# Shaping a minibinder for the UPF0102 protein Athens071426_111

A tyrosine on a strand near the end of the chain marks the binding site on this target, the bacterial UPF0102 protein Athens071426_111. A 67-residue minibinder meets the site with two helices and a short strand. All structures and binding outcomes here come from computation, and none has been measured.

Target sequence: MTNNLEVGQLGENIACLYLKNHKYKIIERNYRQPWGELDIVAKNPEGILVFVEVKTLCDSNSSGLTPEENLTKSKLTKLKRTMSLYAGSYPELVHQQKGYRLDLIAITIPNKIISGAEIELTKLYKNCVINYYENI

Starting binder: QPLTEDEIYDLARISARDELRRLAGPDGEPPTEAEIDARSITIREFIRLSGGRHHHWSILNEERRRQ

This is the structural model for those sequences.
């Protein structure tokens, strides 16, 4: 059985594959500073700097929780502060007219798919459900 | 053009239904309308937060789009 730490890593890998398939360029992953953390920093096809928060849930038959519900208002406020500081530190990455934005990728992995076998990332990707929310 | 509340409602229910069918698997019971309603609440909240820019993706949606 995959634990929550491993589920988070699988979710982030799935998120990167999703973004690459949609022509995003990944700049970095797992940015960590004393003032905050950012899961994925990327540019979309229009050259807009996009911060992508990844929320992943593997077990859909637990108490009705969904991946989106792990993004609280407090976490959202902290993310927006951290991304603002990042943009200030790397102004050359920021589109002069369109700026930057925060997106949420919510990934649900069916528990039945992962519980009995080794799983390749592409097979896992094909069997998950993704809800992608731009500019939250 | 922003989505209307009716459009948000319909989109969230479509996404919830597809998600719950995928999670149940080919041998699982289809989701009930009550389950779809419950899941759609959270999806609507996040669609509203994004200003209507939401993309639901699954293998089932990809197959429906081609057919």
């Amino acid at each position: 059985m995959t634990n929550n730490l491993e589920v988070g890593q699988l979710g982030e890998n799935i998120a990167c594959l999703y973004l690459k398939n949609h022509k995003y360029k990944i700049i970095e992953r797992n940015y960590r500073q004393p003032w905050g953390e950012l899961d994925i920093v990327a540019k979309n096809p229009e050259g807009i700097l996009v911060f992508v928060e990844v929320k992943t849930l593997c077990d859909s038959n637990s108490s009705g929780l969904t991946p989106e519900e792990n993004l609280t208002k407090s976490k959202l406020t902290k993310l927006k502060r951290t991304m603002s500081l990042y943009a200030g530190s790397y102004p050359e990455l920021v589109h002069q007219q369109k700026g930057y934005r925060l997106d949420l990728i919510a990934i649900t992995i069916p528990n039945k798919i992962i519980s009995g076998a080794e799983i390749e990332l592409t097979k896992l990707y094909k069997n998950c459900v993704i809800n992608y929310y731009e500019n939250i | 053009q922003p989505l209307t509340e009716d459009e948000i409602y319909d989109l969230a229910r479509i996404s919830a239904r597809d998600e719950l069918r995928r999670l149940a698997g080919p041998d699982g019971e289809p989701p009930t309308e009550a389950e779809i309603d419950a899941r759609s609440i959270t999806i609507r909240e996040f669609i509203r937060l994004s200003g209507g820019r939401h993309h639901h993706w699954s293998i089932l949606n990809e197959e429906r789009r081609r057919q």

Substitutions are always in the binder. Each candidate is built on and compared with the baseline, the best design so far.

## 1. Arg39→Thr

Arg39, in the binder's second helix, rests against target Thr66 and forms a salt bridge with target Glu68. Does threonine here weaken or strengthen binding?

Result: It greatly weakens predicted binding. No reliable bound arrangement emerges, perhaps because threonine lacks arginine's reach and charged tip.

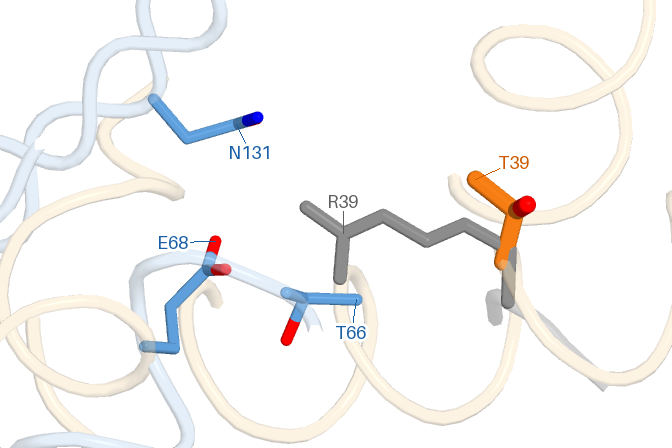
Arg39→Thr overlaid on the baseline pose near target Thr66 and Glu68, with the old side chain gray, the new orange and target residues blue. Throughout, dashed lines are the polar contacts of just the one model drawn; some don't hold up in repeat predictions, and the text doesn't count them.

## 2. Ser50→Ala/His54→Phe

Ser50 in the second helix and His54 in the strand both touch target Tyr133, and His54 hydrogen-bonds to target Asn131. Is this candidate at least as good as the baseline?

Result: Yes, it is predicted to surpass it, and both substitutions carry forward. Both new residues contact target Tyr133, while Phe54 lies against target Asn131 without the hydrogen bond. A less polar covering probably suits the tyrosine ring, though neither substitution can be credited alone.

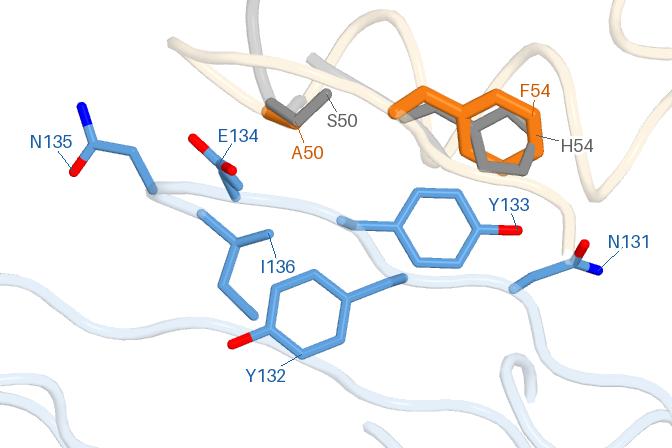
Ser50→Ala/His54→Phe beside target Asn131 and Tyr133.

## 3. Ser15→Tyr/His55→Asn

Ser15, in the first helix, hydrogen-bonds to target Asn131. His55, in the strand, pairs backbones with target Tyr132, touches that residue and hydrogen-bonds to target Glu134. Is this candidate a gain or a loss?

Result: A large predicted loss, with no dependable placement of the binder. Tyrosine may crowd serine's small space, or asparagine may cover target Tyr132 poorly.

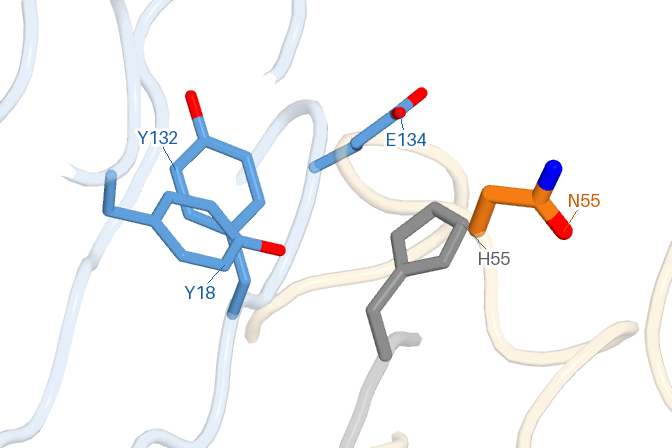
His55→Asn overlaid on the baseline pose near target Tyr132 and Glu134.

## 4. Glu45→Arg

Glu45, in the second helix, makes no lasting contact with the target. Does the arginine candidate bind less well than the baseline?

Result: No, it is predicted to bind better and becomes the baseline. Arg45 has no consistent partner either, and binder Arg39 loses its salt bridge to target Glu68, so the contacts do not explain the gain. Reversing the charge might suit the site's acidic residues from a distance.

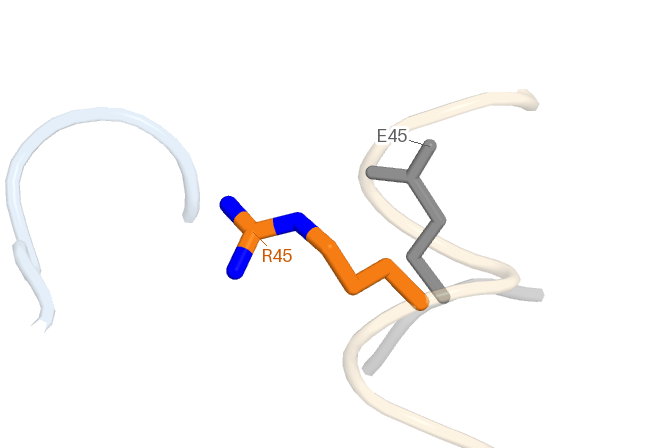
Glu45→Arg, with no target residue close enough to draw.

## 5. Arg39→Leu

Binder Arg39 still leans on target Thr66. Is leucine likely to reinforce the interaction?

Result: No, it is expected to undermine it severely, and the binder's placement becomes uncertain. Since this baseline already lacks the salt bridge, arginine's length or hydrogen-bonding ability may be what both leucine and threonine miss.

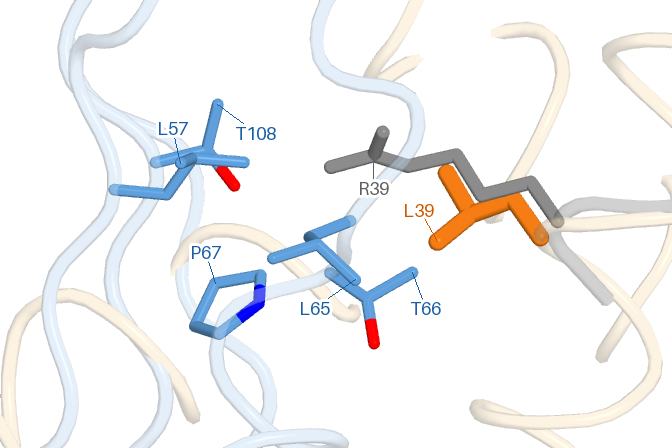
Arg39→Leu overlaid on the baseline pose near target Leu65 and Thr66.

## 6. Ala50→Asn/His56→Pro

Binder Ala50 touches target Tyr133. His56, in the strand, contacts target Val129 and hydrogen-bonds to target Asn131. Do these substitutions make a better binder?

Result: No, a far worse one in the prediction, with no settled complex. Proline lacks a backbone amide hydrogen and may distort the strand, while asparagine brings a polar group toward the target's ring. Either could be responsible.

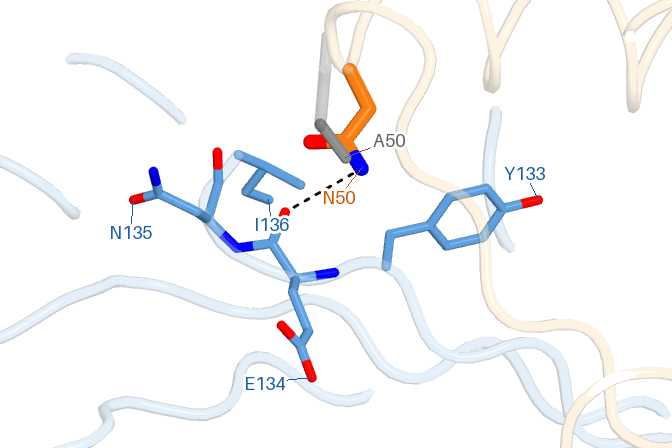
Ala50→Asn beside target Tyr133 and Ile136.

## 7. Asp18→Gly/Phe46→Tyr

Asp18, in the first helix, grazes target Val129. Phe46, in the second, nestles among target Glu68, Leu71, Leu104 and Tyr133. Does this pair weaken or strengthen binding?

Result: It sharply weakens modelled binding. Gly18 still grazes its neighbor and Tyr46 loses target Glu68, although binder Ile47 and His55 gain contacts. Glycine may loosen the helix, and the added hydroxyl may fit poorly in a largely nonpolar pocket.

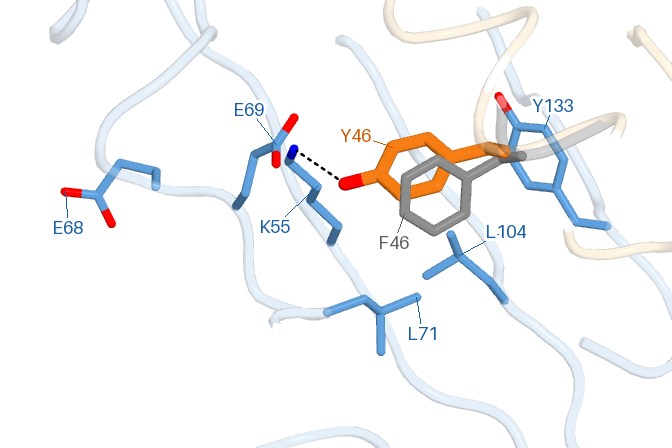
Phe46→Tyr among target Glu68, Leu71, Leu104 and Tyr133.

## 8. Glu19→Phe/Thr42→Trp

Glu19, in the first helix, touches target Val129, hydrogen-bonds to target Asn131 and lies near the like charge of target Glu68. Thr42, in the second, meets target Glu68 and Glu69. Does this candidate at least match the baseline?

Result: No, its predicted binding falls far short. Phe19 contacts target Thr108 and Val129, and Trp42 hydrogen-bonds to target Glu69. Losing the bond to target Asn131, or accommodating two bulky rings, may outweigh any relief of charge repulsion.

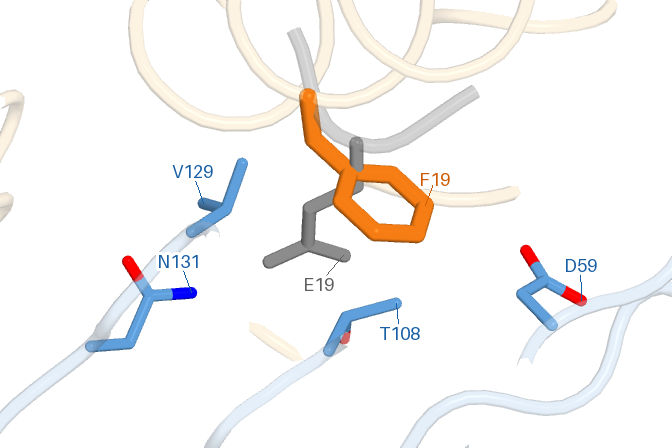
Glu19→Phe beside target Thr108, Val129 and Asn131.

## 9. Leu23→Phe/Trp57→Val

Leu23, in the first helix, touches target Thr108. Trp57, in the strand, spans target Tyr18, Tyr125 and Ile130, pairing backbones with the last. Is this a gain or a loss?

Result: A heavy computed loss. Phe23 adds contacts with target Asp59 and Ser60. Val57 keeps the backbone bond, but its side chain reaches only target Tyr18. Uncovering that hydrophobic patch is a plausible cause, though Phe23 may contribute.

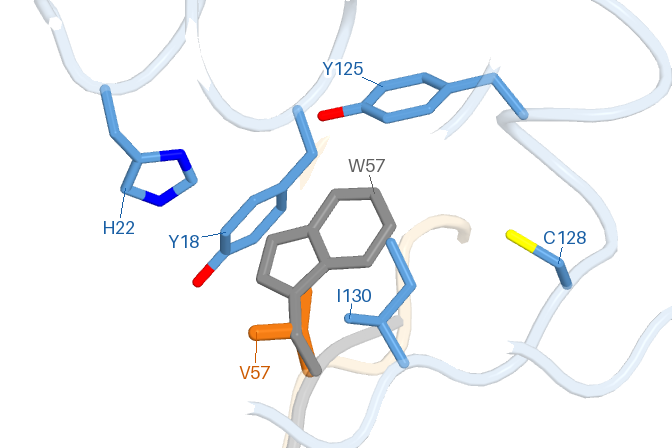
Trp57→Val beside target Tyr18, Tyr125 and Ile130.

## 10. Ile47→Thr/Arg53→Ala

Ile47, in the second helix, brushes target Tyr133. Arg53, in the following loop, lies against target Glu134 and shares a backbone hydrogen bond with it. Does this candidate bind less well?

Result: Yes, much less well by prediction, and no trustworthy pose remains. The smaller side chains may withdraw support where the binder turns from helix to strand.

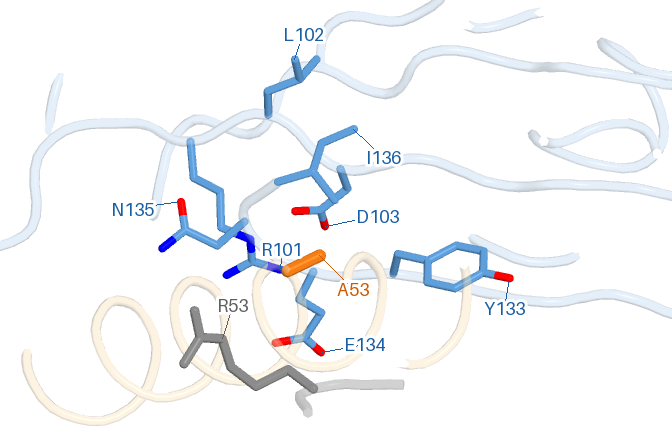
Arg53→Ala overlaid on the baseline pose near target Glu134 and Asn135.

## 11. Glu19→Asp/Phe46→Tyr

Binder Glu19 contacts target Val129 and Asn131, while Phe46 fills the pocket beside target Leu104. Are these conservative substitutions likely to reinforce the interaction?

Result: No, they are predicted to undermine it badly. Asp19 keeps both partners, and Tyr46 hydrogen-bonds to the backbone of target Glu68 and Leu71, but binder Ser15 loses its bond to target Asn131. The shorter acid may shift the first helix, or burying the hydroxyl may be costly.

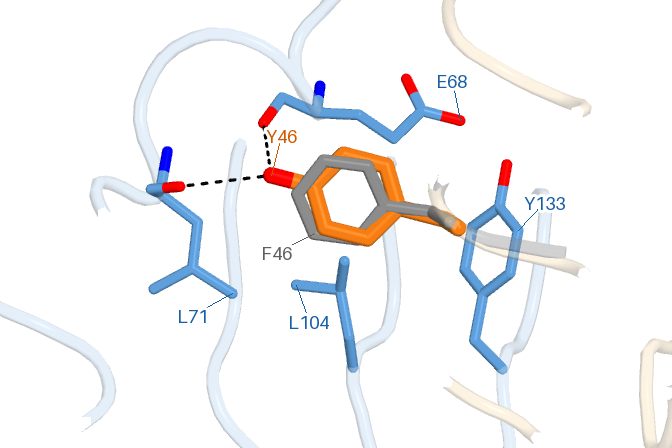
Phe46→Tyr with target Glu68, Leu71, Leu104 and Tyr133.

## 12. Arg22→Val/Ile59→Glu

Arg22, in the first helix, touches target Val129 and hydrogen-bonds to the backbone of target Asn127. Ile59, in the third helix, rests on target Lys126. Does this pair make a better binder?

Result: Yes, by prediction, and both substitutions join the baseline. Val22 fits against target Thr108, Pro110 and Val129, while Glu59 only skims target Lys126. Binder Asp18, Ile47 and His55 gain packing, though Thr42 loses target Glu68. Compact valine plausibly suits this mostly nonpolar patch, but its effect cannot be separated from the glutamate's.

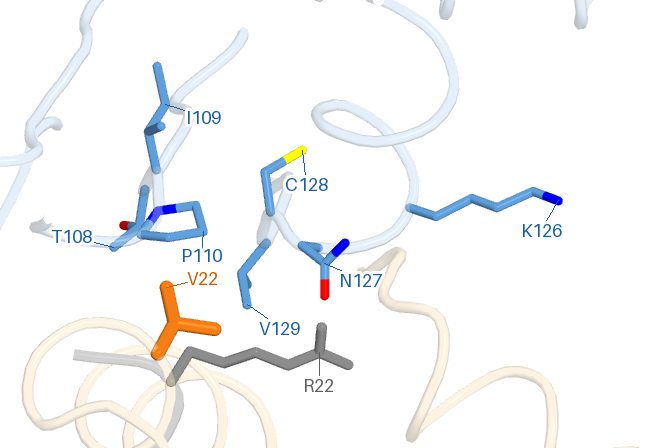
Arg22→Val beside target Thr108, Pro110 and Val129.

## 13. Phe46→Arg/Ala50→Leu

Binder Phe46 now contacts target Glu68, Leu104 and Tyr133, and Ala50 shares that tyrosine. Does replacing both weaken or strengthen binding?

Result: It weakens computed binding by a wide margin. Arg46 retains only target Glu68. Leu50 adds target Ile136, but binder Arg39, Thr42 and Ile47 each lose a contact. A charge at the pocket, extra bulk at position 50, or both may unseat the second helix.

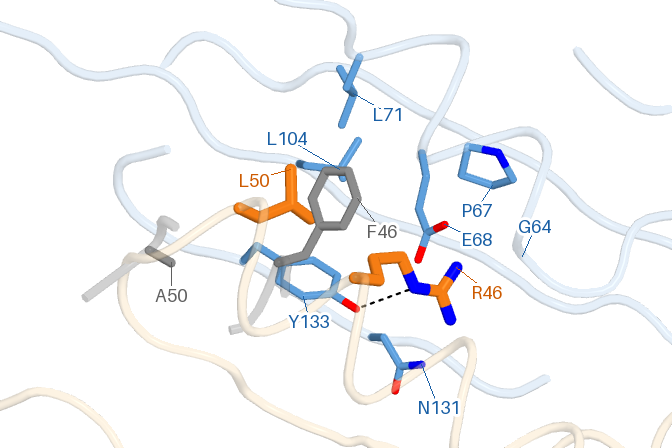
Phe46→Arg/Ala50→Leu with target Glu68, Leu104 and Tyr133.

## 14. Arg53→Asn

Besides pairing backbones with target Glu134, binder Arg53 now hydrogen-bonds through its side chain to the backbone of target Glu134 and Asn135. Does asparagine clear the bar set by the baseline?

Result: No, it falls far below it in predicted binding. Asn53 holds no stable contact, and binder Ile47 loses target Tyr133. Arginine's long, hydrogen-donating side chain probably fastens this end of the interface.

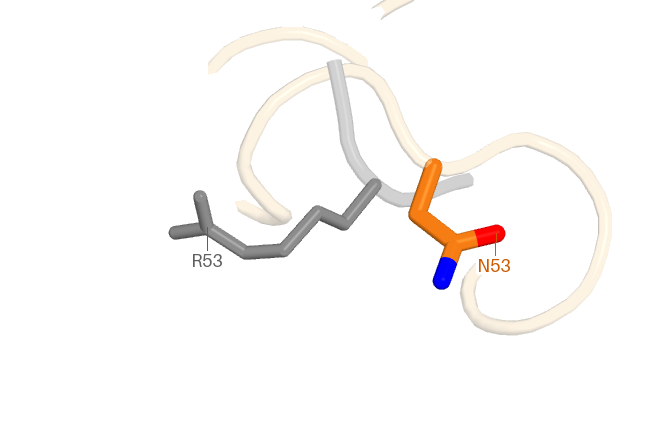
Arg53→Asn with the baseline binder overlaid on the new pose and no target residue drawn.

## 15. Trp57→Phe

Binder Trp57 covers target Tyr18, Tyr125 and Ile130. Is a smaller aromatic ring a gain or a loss?

Result: Seemingly neither. Predicted binding is about the same, and the baseline keeps tryptophan. Phe57 preserves those contacts and the backbone bond to target Ile130, suggesting that a single ring is enough for this patch.

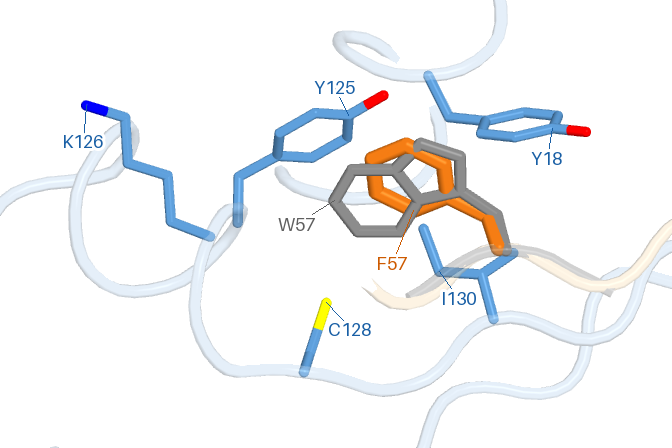
Trp57→Phe beside target Tyr18, Tyr125 and Ile130.

## 16. Leu23→Ala/Ile43→Gln

Binder Leu23 sits against target Cys58 and Thr108. Ile43, in the second helix, lightly contacts target Glu68, Asn131 and Tyr133. Does this candidate bind less well than the baseline?

Result: Yes, it is modelled to bind far less well, without a convincing pose. Removing two hydrophobic side chains may cost both target contact and the binder's own packing.

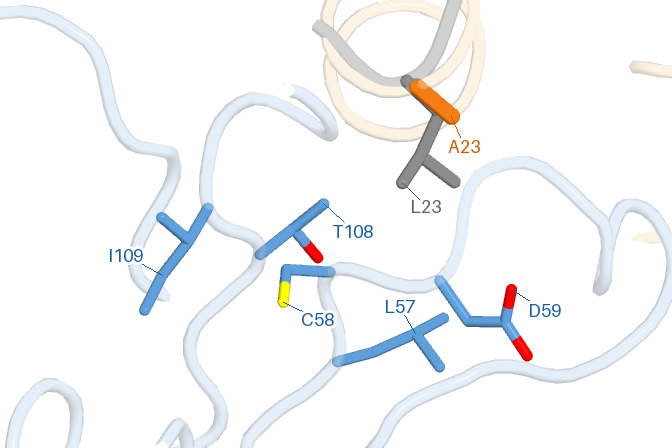
Leu23→Ala overlaid on the baseline pose near target Cys58 and Thr108.

## 17. Phe46→Tyr

Binder Phe46 lies against target Glu68, Leu104 and Tyr133. Is tyrosine, on its own, likely to reinforce the interaction?

Result: No, it is predicted to undermine it. Tyr46 keeps those neighbors and hydrogen-bonds to the backbone of target Glu68 and Leu71, but binder Arg53 loses its side-chain bonds to target Glu134 and Asn135. The new bonds apparently do not repay the cost of accommodating a hydroxyl. The larger drops in candidates 7 and 11 hint that their other substitutions also hurt, although the baseline differs.

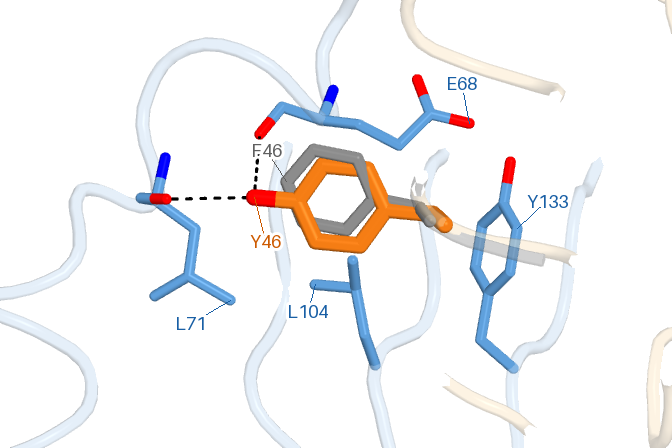
Phe46→Tyr surrounded by target Glu68, Leu71, Leu104 and Tyr133.

## Which design ranks highest?

Candidate 12 does, with a confidently modelled interface and far better predicted binding than the start. It carries Arg22→Val/Glu45→Arg/Ser50→Ala/His54→Phe/Ile59→Glu.

Final binder: QPLTEDEIYDLARISARDELRVLAGPDGEPPTEAEIDARSITIRRFIRLAGGRFHHWSELNEERRRQ

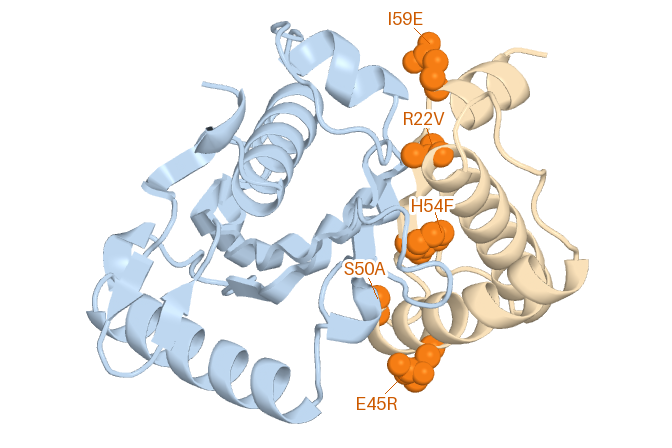
The final complex, with the target pale blue, the binder pale orange and side chains that differ from the start as orange spheres.

## What does this target want from a binder?

The predictions favor a nonpolar cluster around target Tyr133, formed by binder Phe46, Ile47, Ala50 and Phe54, with phenylalanine preferred to tyrosine at 46. They also favor backbone pairing from binder positions 53, 55 and 57 to target Glu134, Tyr132 and Ile130, with arginine at 53 and either tryptophan or phenylalanine at 57.

On the binder's second helix, arginine is favored at 39 and, without direct contact, at 45. On the first, the best model places hydrophobic Val22 and Leu23 by target Thr108 and polar Ser15 and Glu19 by target Asn131, though this evidence comes only from paired substitutions.

The predictions argue against shortening binder Arg39 or Arg53 and against adding polarity at 46. Less directly, they disfavor proline in the strand, glycine in the first helix and trimming the large hydrophobic side chains. An extra hydrogen bond does not by itself promise better predicted binding.